The target was a bacterial amidohydrolase-related domain-containing protein.

Target sequence: MKIDCSNTLPEFIIEGFSNPGPENEGYLKVFGPRWAEMVGWTKQEFFDKVEHNKIDKVVNEIMIEMEKQFSMENFIKQLDEAGIAYHAIHNMDYGRNGDEEPADHDYVASILAKYPDKFFGFAGFNPHKGVKSLKVVRKALTEQGYKAVVLPPYEHGVPANDRRYYPLYALCEELDIPIWIHTSINYFKDTSLYIDHPSNLEQPLTDFKNLKIIAGHGGWPWVNDMVGMLLKYENLYVDTSAFRPKYVAEKNTGWDMYMYYADNMLQNKILFATDWLTMGLPISEVIKEVEAWPLRDSVRSKYYWENANKLFKLNLE

Starting minibinder: MTDEEFEEFIEIFKKKYGTSALDRLYELIIKVAVEARRKGKGDKISFKELIEKAIEKFEKEEKK

Here is the predicted structure of the unmutated complex.
Amino acid sequence: MKIDCSNTLPEFIIEGFSNPGPENEGYLKVFGPRWAEMVGWTKQEFFDKVEHNKIDKVVNEIMIEMEKQFSMENFIKQLDEAGIAYHAIHNMDYGRNGDEEPADHDYVASILAKYPDKFFGFAGFNPHKGVKSLKVVRKALTEQGYKAVVLPPYEHGVPANDRRYYPLYALCEELDIPIWIHTSINYFKDTSLYIDHPSNLEQPLTDFKNLKIIAGHGGWPWVNDMVGMLLKYENLYVDTSAFRPKYVAEKNTGWDMYMYYADNMLQNKILFATDWLTMGLPISEVIKEVEAWPLRDSVRSKYYWENANKLFKLNLE
Amino acid sequence: MTDEEFEEFIEIFKKKYGTSALDRLYELIIKVAVEARRKGKGDKISFKELIEKAIEKFEKEEKK
Repeated sequence: MKIDCSNTLPEFIIEGFSNPGPENEGYLKVFGPRWAEMVGWTKQEFFDKVEHNKIDKVVNEIMIEMEKQFSMENFIKQLDEAGIAYHAIHNMDYGRNGDEEPADHDYVASILAKYPDKFFGFAGFNPHKGVKSLKVVRKALTEQGYKAVVLPPYEHGVPANDRRYYPLYALCEELDIPIWIHTSINYFKDTSLYIDHPSNLEQPLTDFKNLKIIAGHGGWPWVNDMVGMLLKYENLYVDTSAFRPKYVAEKNTGWDMYMYYADNMLQNKILFATDWLTMGLPISEVIKEVEAWPLRDSVRSKYYWENANKLFKLNLE
Repeated sequence: MTDEEFEEFIEIFKKKYGTSALDRLYELIIKVAVEARRKGKGDKISFKELIEKAIEKFEKEEKK
């Protein structure tokens, strides 16, 4: 059994990259070739099309084809076949202006209610929306069945140690709700690479000792710094979502110290998480690559589901 | 603090000071949260105390 701690609904990925803003062009370049393969193109066909067309239009073509192929019934079947007991729905609240369309917490709540044994929700907070966002998140957590909060500092232009997040940190600490924070390379235009650096987590971790923080995406390309943080701070957790498990396990890819400690010192802090659709790799292939990780059976069980089950209070077995 | 209590505090605040005052209230919530952590007040200030103190600070500003 497995709990996928970093993911969302396929329709959110498809919709988000159908008409992306120019700030997301870096993401199209990184993931576009893999998305092309998912709809039956070759990578070469993708590159050929981009030579003659704008990349956002090429990706839009791919997303239209993905939408035609998507069905919730088939998706749930894939989750069952993969042994995914719970699939995360990260309901991120985007934007820097404070007037962008908010994340639809009521819609996701209806999905959580319809499929209570397949999904668990992460509420989206946006510091630029202030009290309004704080109210929405509190309701999501206390009334709508959400189990966590998700923050994308690069989307907000606000690093995790910025005090504009502190009201949320206080709320989540009191409610004993973990926060997933994007903590890795971002490909966002006109945004600092270092806005998502692992060191930005230190002040929140020390100021809110009972707040559980998940460093999303493993801190790459600063994995050594992330491992240092994980060894030092009891309330820090990590996943490696959006990075191919094959390369996480491969030596000299920048993940050596993560893999070195995963089976011992970090065994209670590592969380299975895929972002399989964003990454452009089918769920079965992601799991196949994870099965090759050099983990003892007891640690593999913790990684796959036991750590997440405890952290999110999912009450499995 | 219950969701009903939080909603009530915010609705009363909006009615008294207008929706535009919510941005200033959020700034004051931030200030109280930061101040509580710097003073080392045991484990933490409650979320209810945080909101109440922020509203008190806002009301003090309005009297001037």

All structures and binding changes here were predicted by computer, not measured.

## Trial 1

With M1K+I10A, the design was expected to be a far weaker binder than the start, which remained the incumbent. The binder's Met1 backbone had hydrogen-bonded to target Arg138, while Ile10, in its first helix, had rested against target Val131 and Lys135. The variant could not be placed reliably. Alanine probably sacrificed that packing, but the edits were not separated.

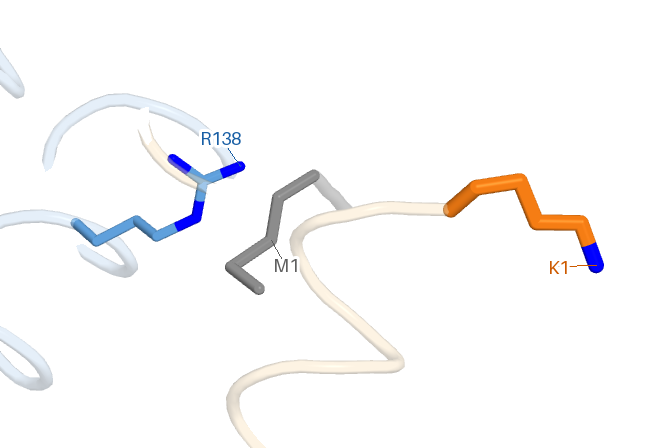
M1K overlaid on the earlier pose near target Arg138, with the old side chain gray, the new one orange and the target blue. Only one of the repeated predictions is pictured each time, with dashes for its possible hydrogen bonds; the text counts only contacts that most of the models share.

## Trial 2

R37M was expected to give a much weaker binder and was dropped. In the binder's second helix, Arg37 had formed a salt bridge with target Glu173, hydrogen-bonded to the Asp207 backbone and leaned on Asp207 and Phe208. No dependable complex emerged with methionine, suggesting that a long, uncharged chain could not replace those polar interactions.

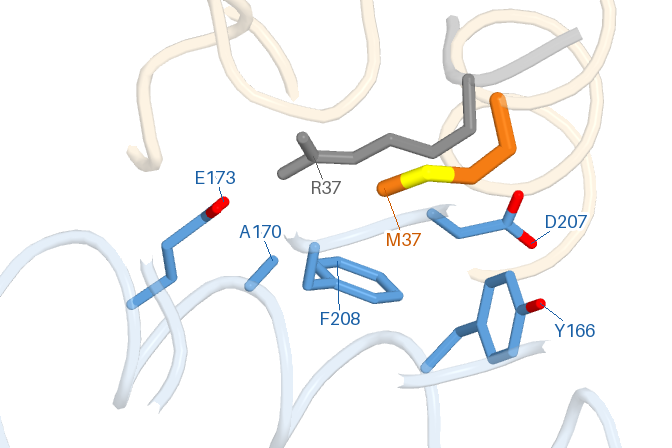
R37M overlaid on the earlier pose, near target Glu173, Asp207 and Phe208.

## Trial 3

D3N was expected to make a stronger binder, and this design became the incumbent. The binder's first-helix Asp3 had paired with target Arg138 but sat near negatively charged Glu143. Neutral asparagine hydrogen-bonded to both and kept the bond to target Thr142. Relieving repulsion apparently outweighed losing the salt bridge.

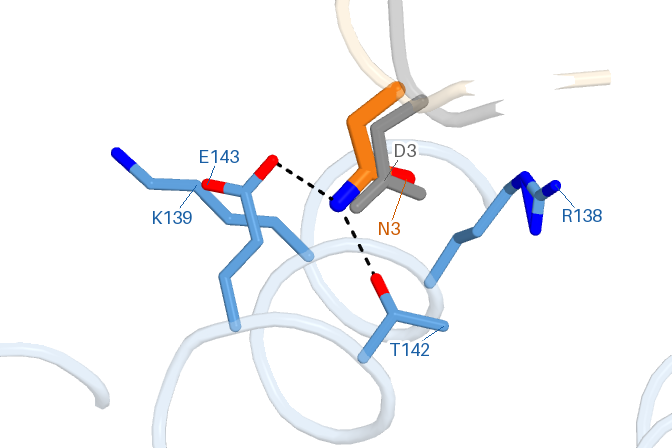
D3N with target Arg138, Lys139, Thr142 and Glu143.

## Trial 4

A far weaker binder was expected from N3L+E4H, so the incumbent stood. Leucine could not reproduce the side-chain hydrogen bonds of binder Asn3, which may have outweighed removing binder Glu4's negative charge near target Glu143. Without a trustworthy pose, that explanation stayed tentative.

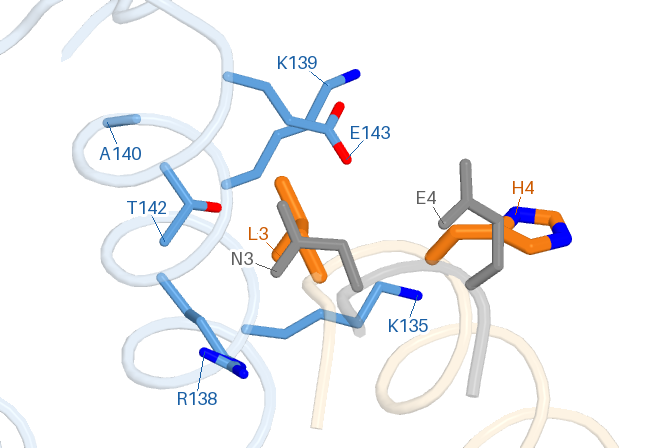
N3L+E4H overlaid on the earlier pose, near target Arg138, Thr142 and Glu143.

## Trial 5

F6V+L22A+Y26F+I45L was expected to be a much weaker binder and was discarded. Binder Phe6 had lain against target Lys135 and Arg138. Binder Tyr26 had covered target Gly130, Val131 and Pro167 and hydrogen-bonded to the Arg164 backbone. The binder's Leu22 and Ile45 had only grazed the surface. Losing Phe6's ring or Tyr26's hydroxyl could explain why no convincing complex appeared.

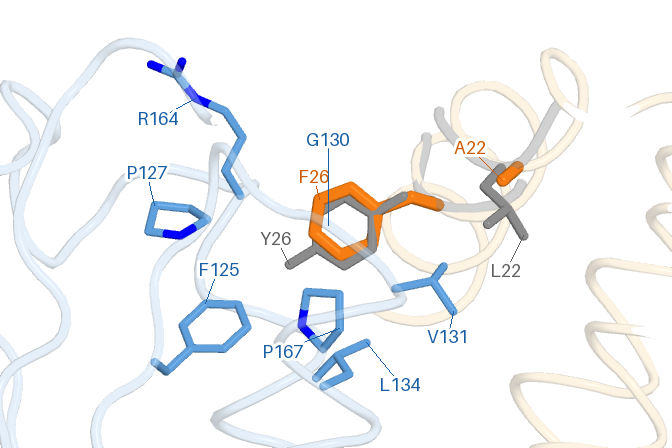
Y26F+L22A with target residues including Gly130, Val131, Arg164 and Pro167.

## Trial 6

M1D left the incumbent in place, as the variant was expected to be a far weaker binder. The binder's first residue had reached target Arg138 through its backbone, which aspartate also has, so that contact did not explain the result. Repulsion from target Glu143 was possible, but the new placement was uncertain.

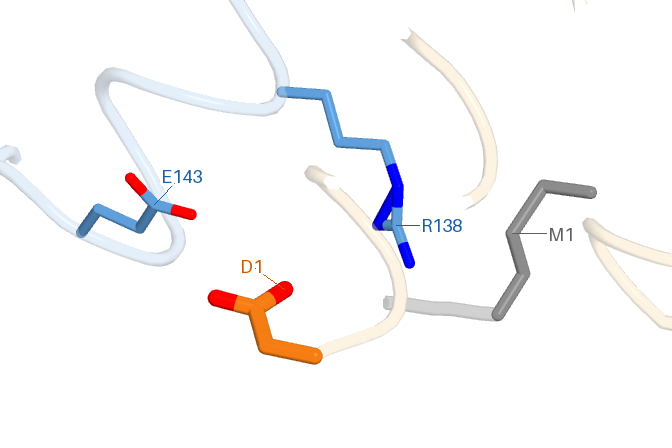
M1D overlaid on the earlier pose, beside target Arg138 and Glu143.

## Trial 7

I45L alone was expected to yield neither a stronger nor a weaker binder and was not kept. Both side chains merely brushed target Glu174 from a binder loop. This pointed to the other edits as the likely trouble in trial 5.

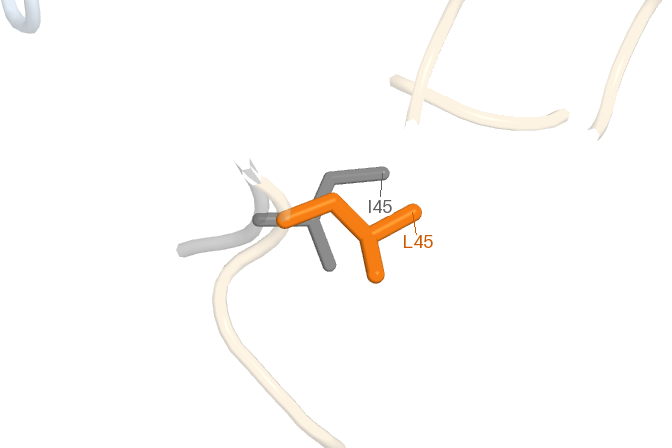
I45L, with no target residue close enough to draw.

## Trial 8

The F6D variant was expected to be a much weaker binder and was set aside. The binder's first-helix ring had packed against target Lys135 and Arg138, and aspartate gave no reliable pose despite their positive charges. The site seemed to favor a broad nonpolar face against their hydrocarbon stems, consistent with the valine-containing variant in trial 5.

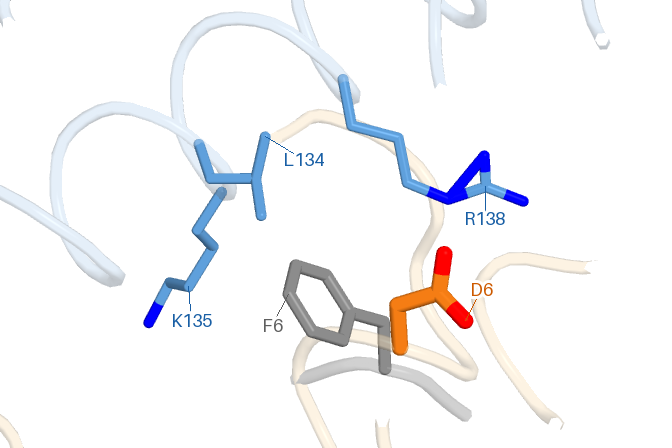
F6D overlaid on the earlier pose, beside target Leu134, Lys135 and Arg138.

## Trial 9

I29V+V34H was expected to produce a far weaker binder, and neither edit was retained. In the binder's second helix, Ile29 had touched target Pro167, and Val34 had met target Arg163 and Tyr166. Shortening one and making the other bulky and polar may have spoiled the fit, though no clear pose was available to confirm it.

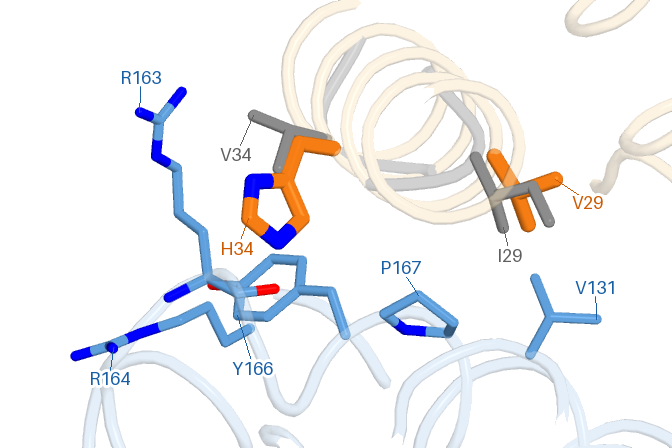
I29V+V34H overlaid on the earlier pose, near target Arg163, Tyr166 and Pro167.

## Trial 10

For N3S+A33Y, the expectation was a much weaker binder, so the incumbent held. Serine may have been too short to preserve binder Asn3's hydrogen bonds, or tyrosine too large where binder Ala33 had met target Tyr166. The complex was poorly defined, and either edit could have been responsible.

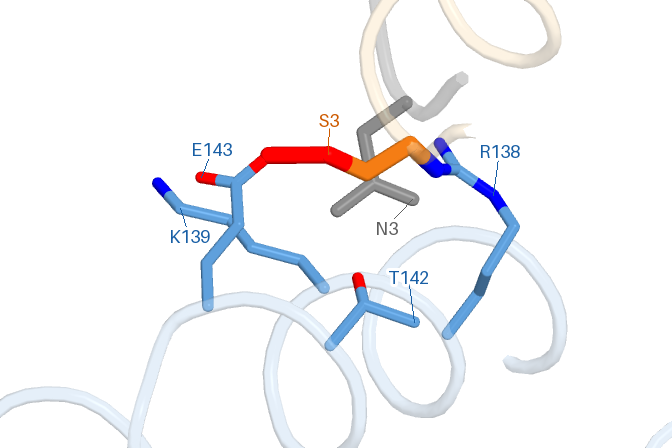
N3S with target Arg138, Lys139, Thr142 and Glu143.

## Trial 11

A33V+K63R was expected to be a stronger binder and became the incumbent. Binder Val33 kept alanine's contact with target Tyr166 and also reached Ala170 and Phe208. Position 63, in the binder's third helix, had no lasting contact before or after. Modest extra hydrophobic bulk was the likelier cause, although A33V was never tried alone.

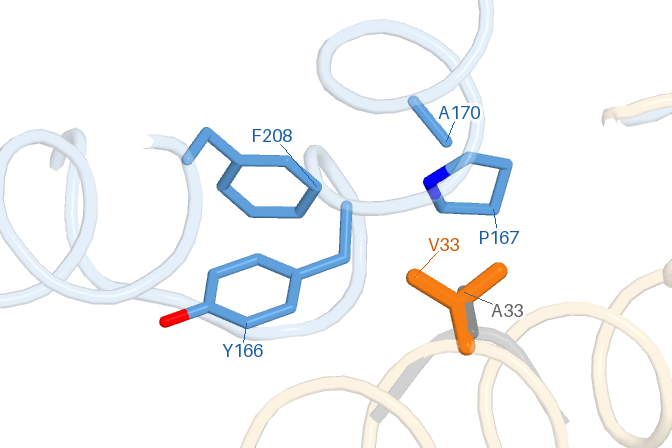
A33V with target Tyr166, Pro167, Ala170 and Phe208.

## Trial 12

With E7D+T19E+I30A+D43Q, the design was expected to be a stronger binder, and all four edits were carried forward. Binder Asp7 preserved the salt bridge to target Lys135, while Glu19, in the binder's second helix, gained one to target Lys132. Binder Ala30 still touched target Arg163 and Pro167 but lost Arg164. In a binder loop, Gln43 removed a negative charge near target Glu173. Better charge matching plausibly helped, but no edit could be credited individually.

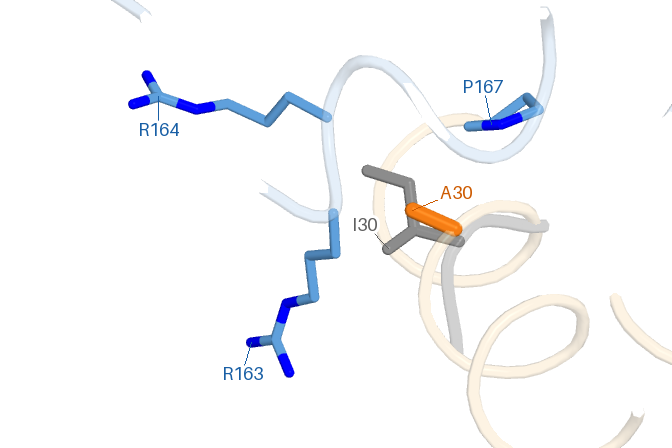
I30A with target Arg163, Arg164 and Pro167.

## Trial 13

K14I was expected to leave the binder about as strong and was not adopted. Neither side chain engaged the target consistently from this first-helix position. Binder Leu22 gained packing against target Val131, without evident benefit.

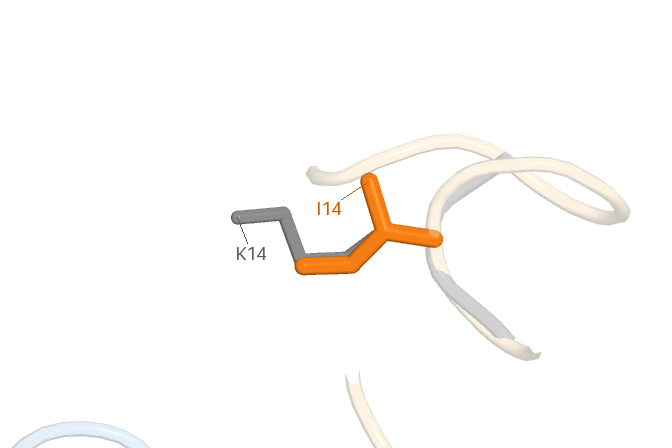
K14I, with no target residue near enough to show.

## Trial 14

E35D+A36V was expected to give a comparable binder, leaving the incumbent unchanged. Both positions in the binder's second helix lacked persistent target contacts before and after, which probably explained their tolerance.

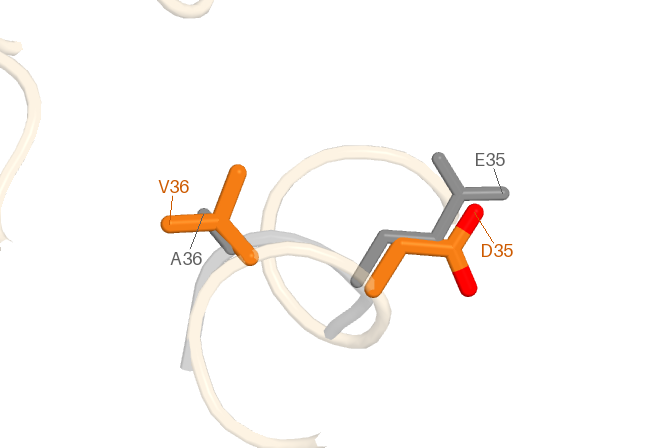
E35D+A36V, with no target residue within drawing range.

## The overall best

The design from trial 12, carrying D3N+E7D+T19E+I30A+A33V+D43Q+K63R, was expected to be a far stronger binder than the start.

Final sequence: MTNEEFDEFIEIFKKKYGESALDRLYELIAKVVVEARRKGKGQKISFKELIEKAIEKFEKEERK

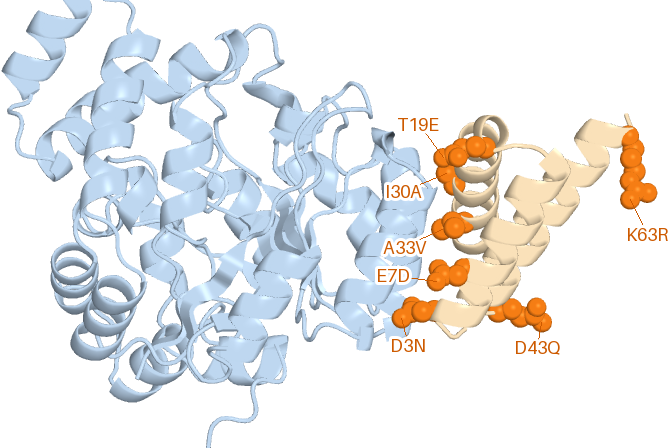
The final complex, with the target pale blue, the binder pale orange and side chains differing from the start as orange spheres.

The predictions favored nonpolar packing combined with well-matched polar groups. In the binder's first helix, that meant a neutral hydrogen-bonding Asn3 by target Arg138, Thr142 and Glu143, and an aromatic Phe6 against target Lys135 and Arg138. Acidic binder residues at 7 and 19 paired with target Lys135 and Lys132, while positive binder Arg37 and Arg38 paired with target Glu173 and Asp207.

The favored design also set binder Ile10 on target Val131, binder Tyr26 and Ile29 on target Pro167, and compact binder valines at 33 and 34 on target Tyr166. Binder Phe47, never edited, covered target Leu134, Ala170 and Leu171.

Single edits gave the clearest warnings: the predictions disfavored aspartate at binder positions 1, 3 and 6, and methionine in place of Arg37. Combined edits suggested, less firmly, avoiding leucine or serine at 3, smaller residues at 10 and 29, loss of the hydroxyl at 26, and bulky rings at 33 and 34.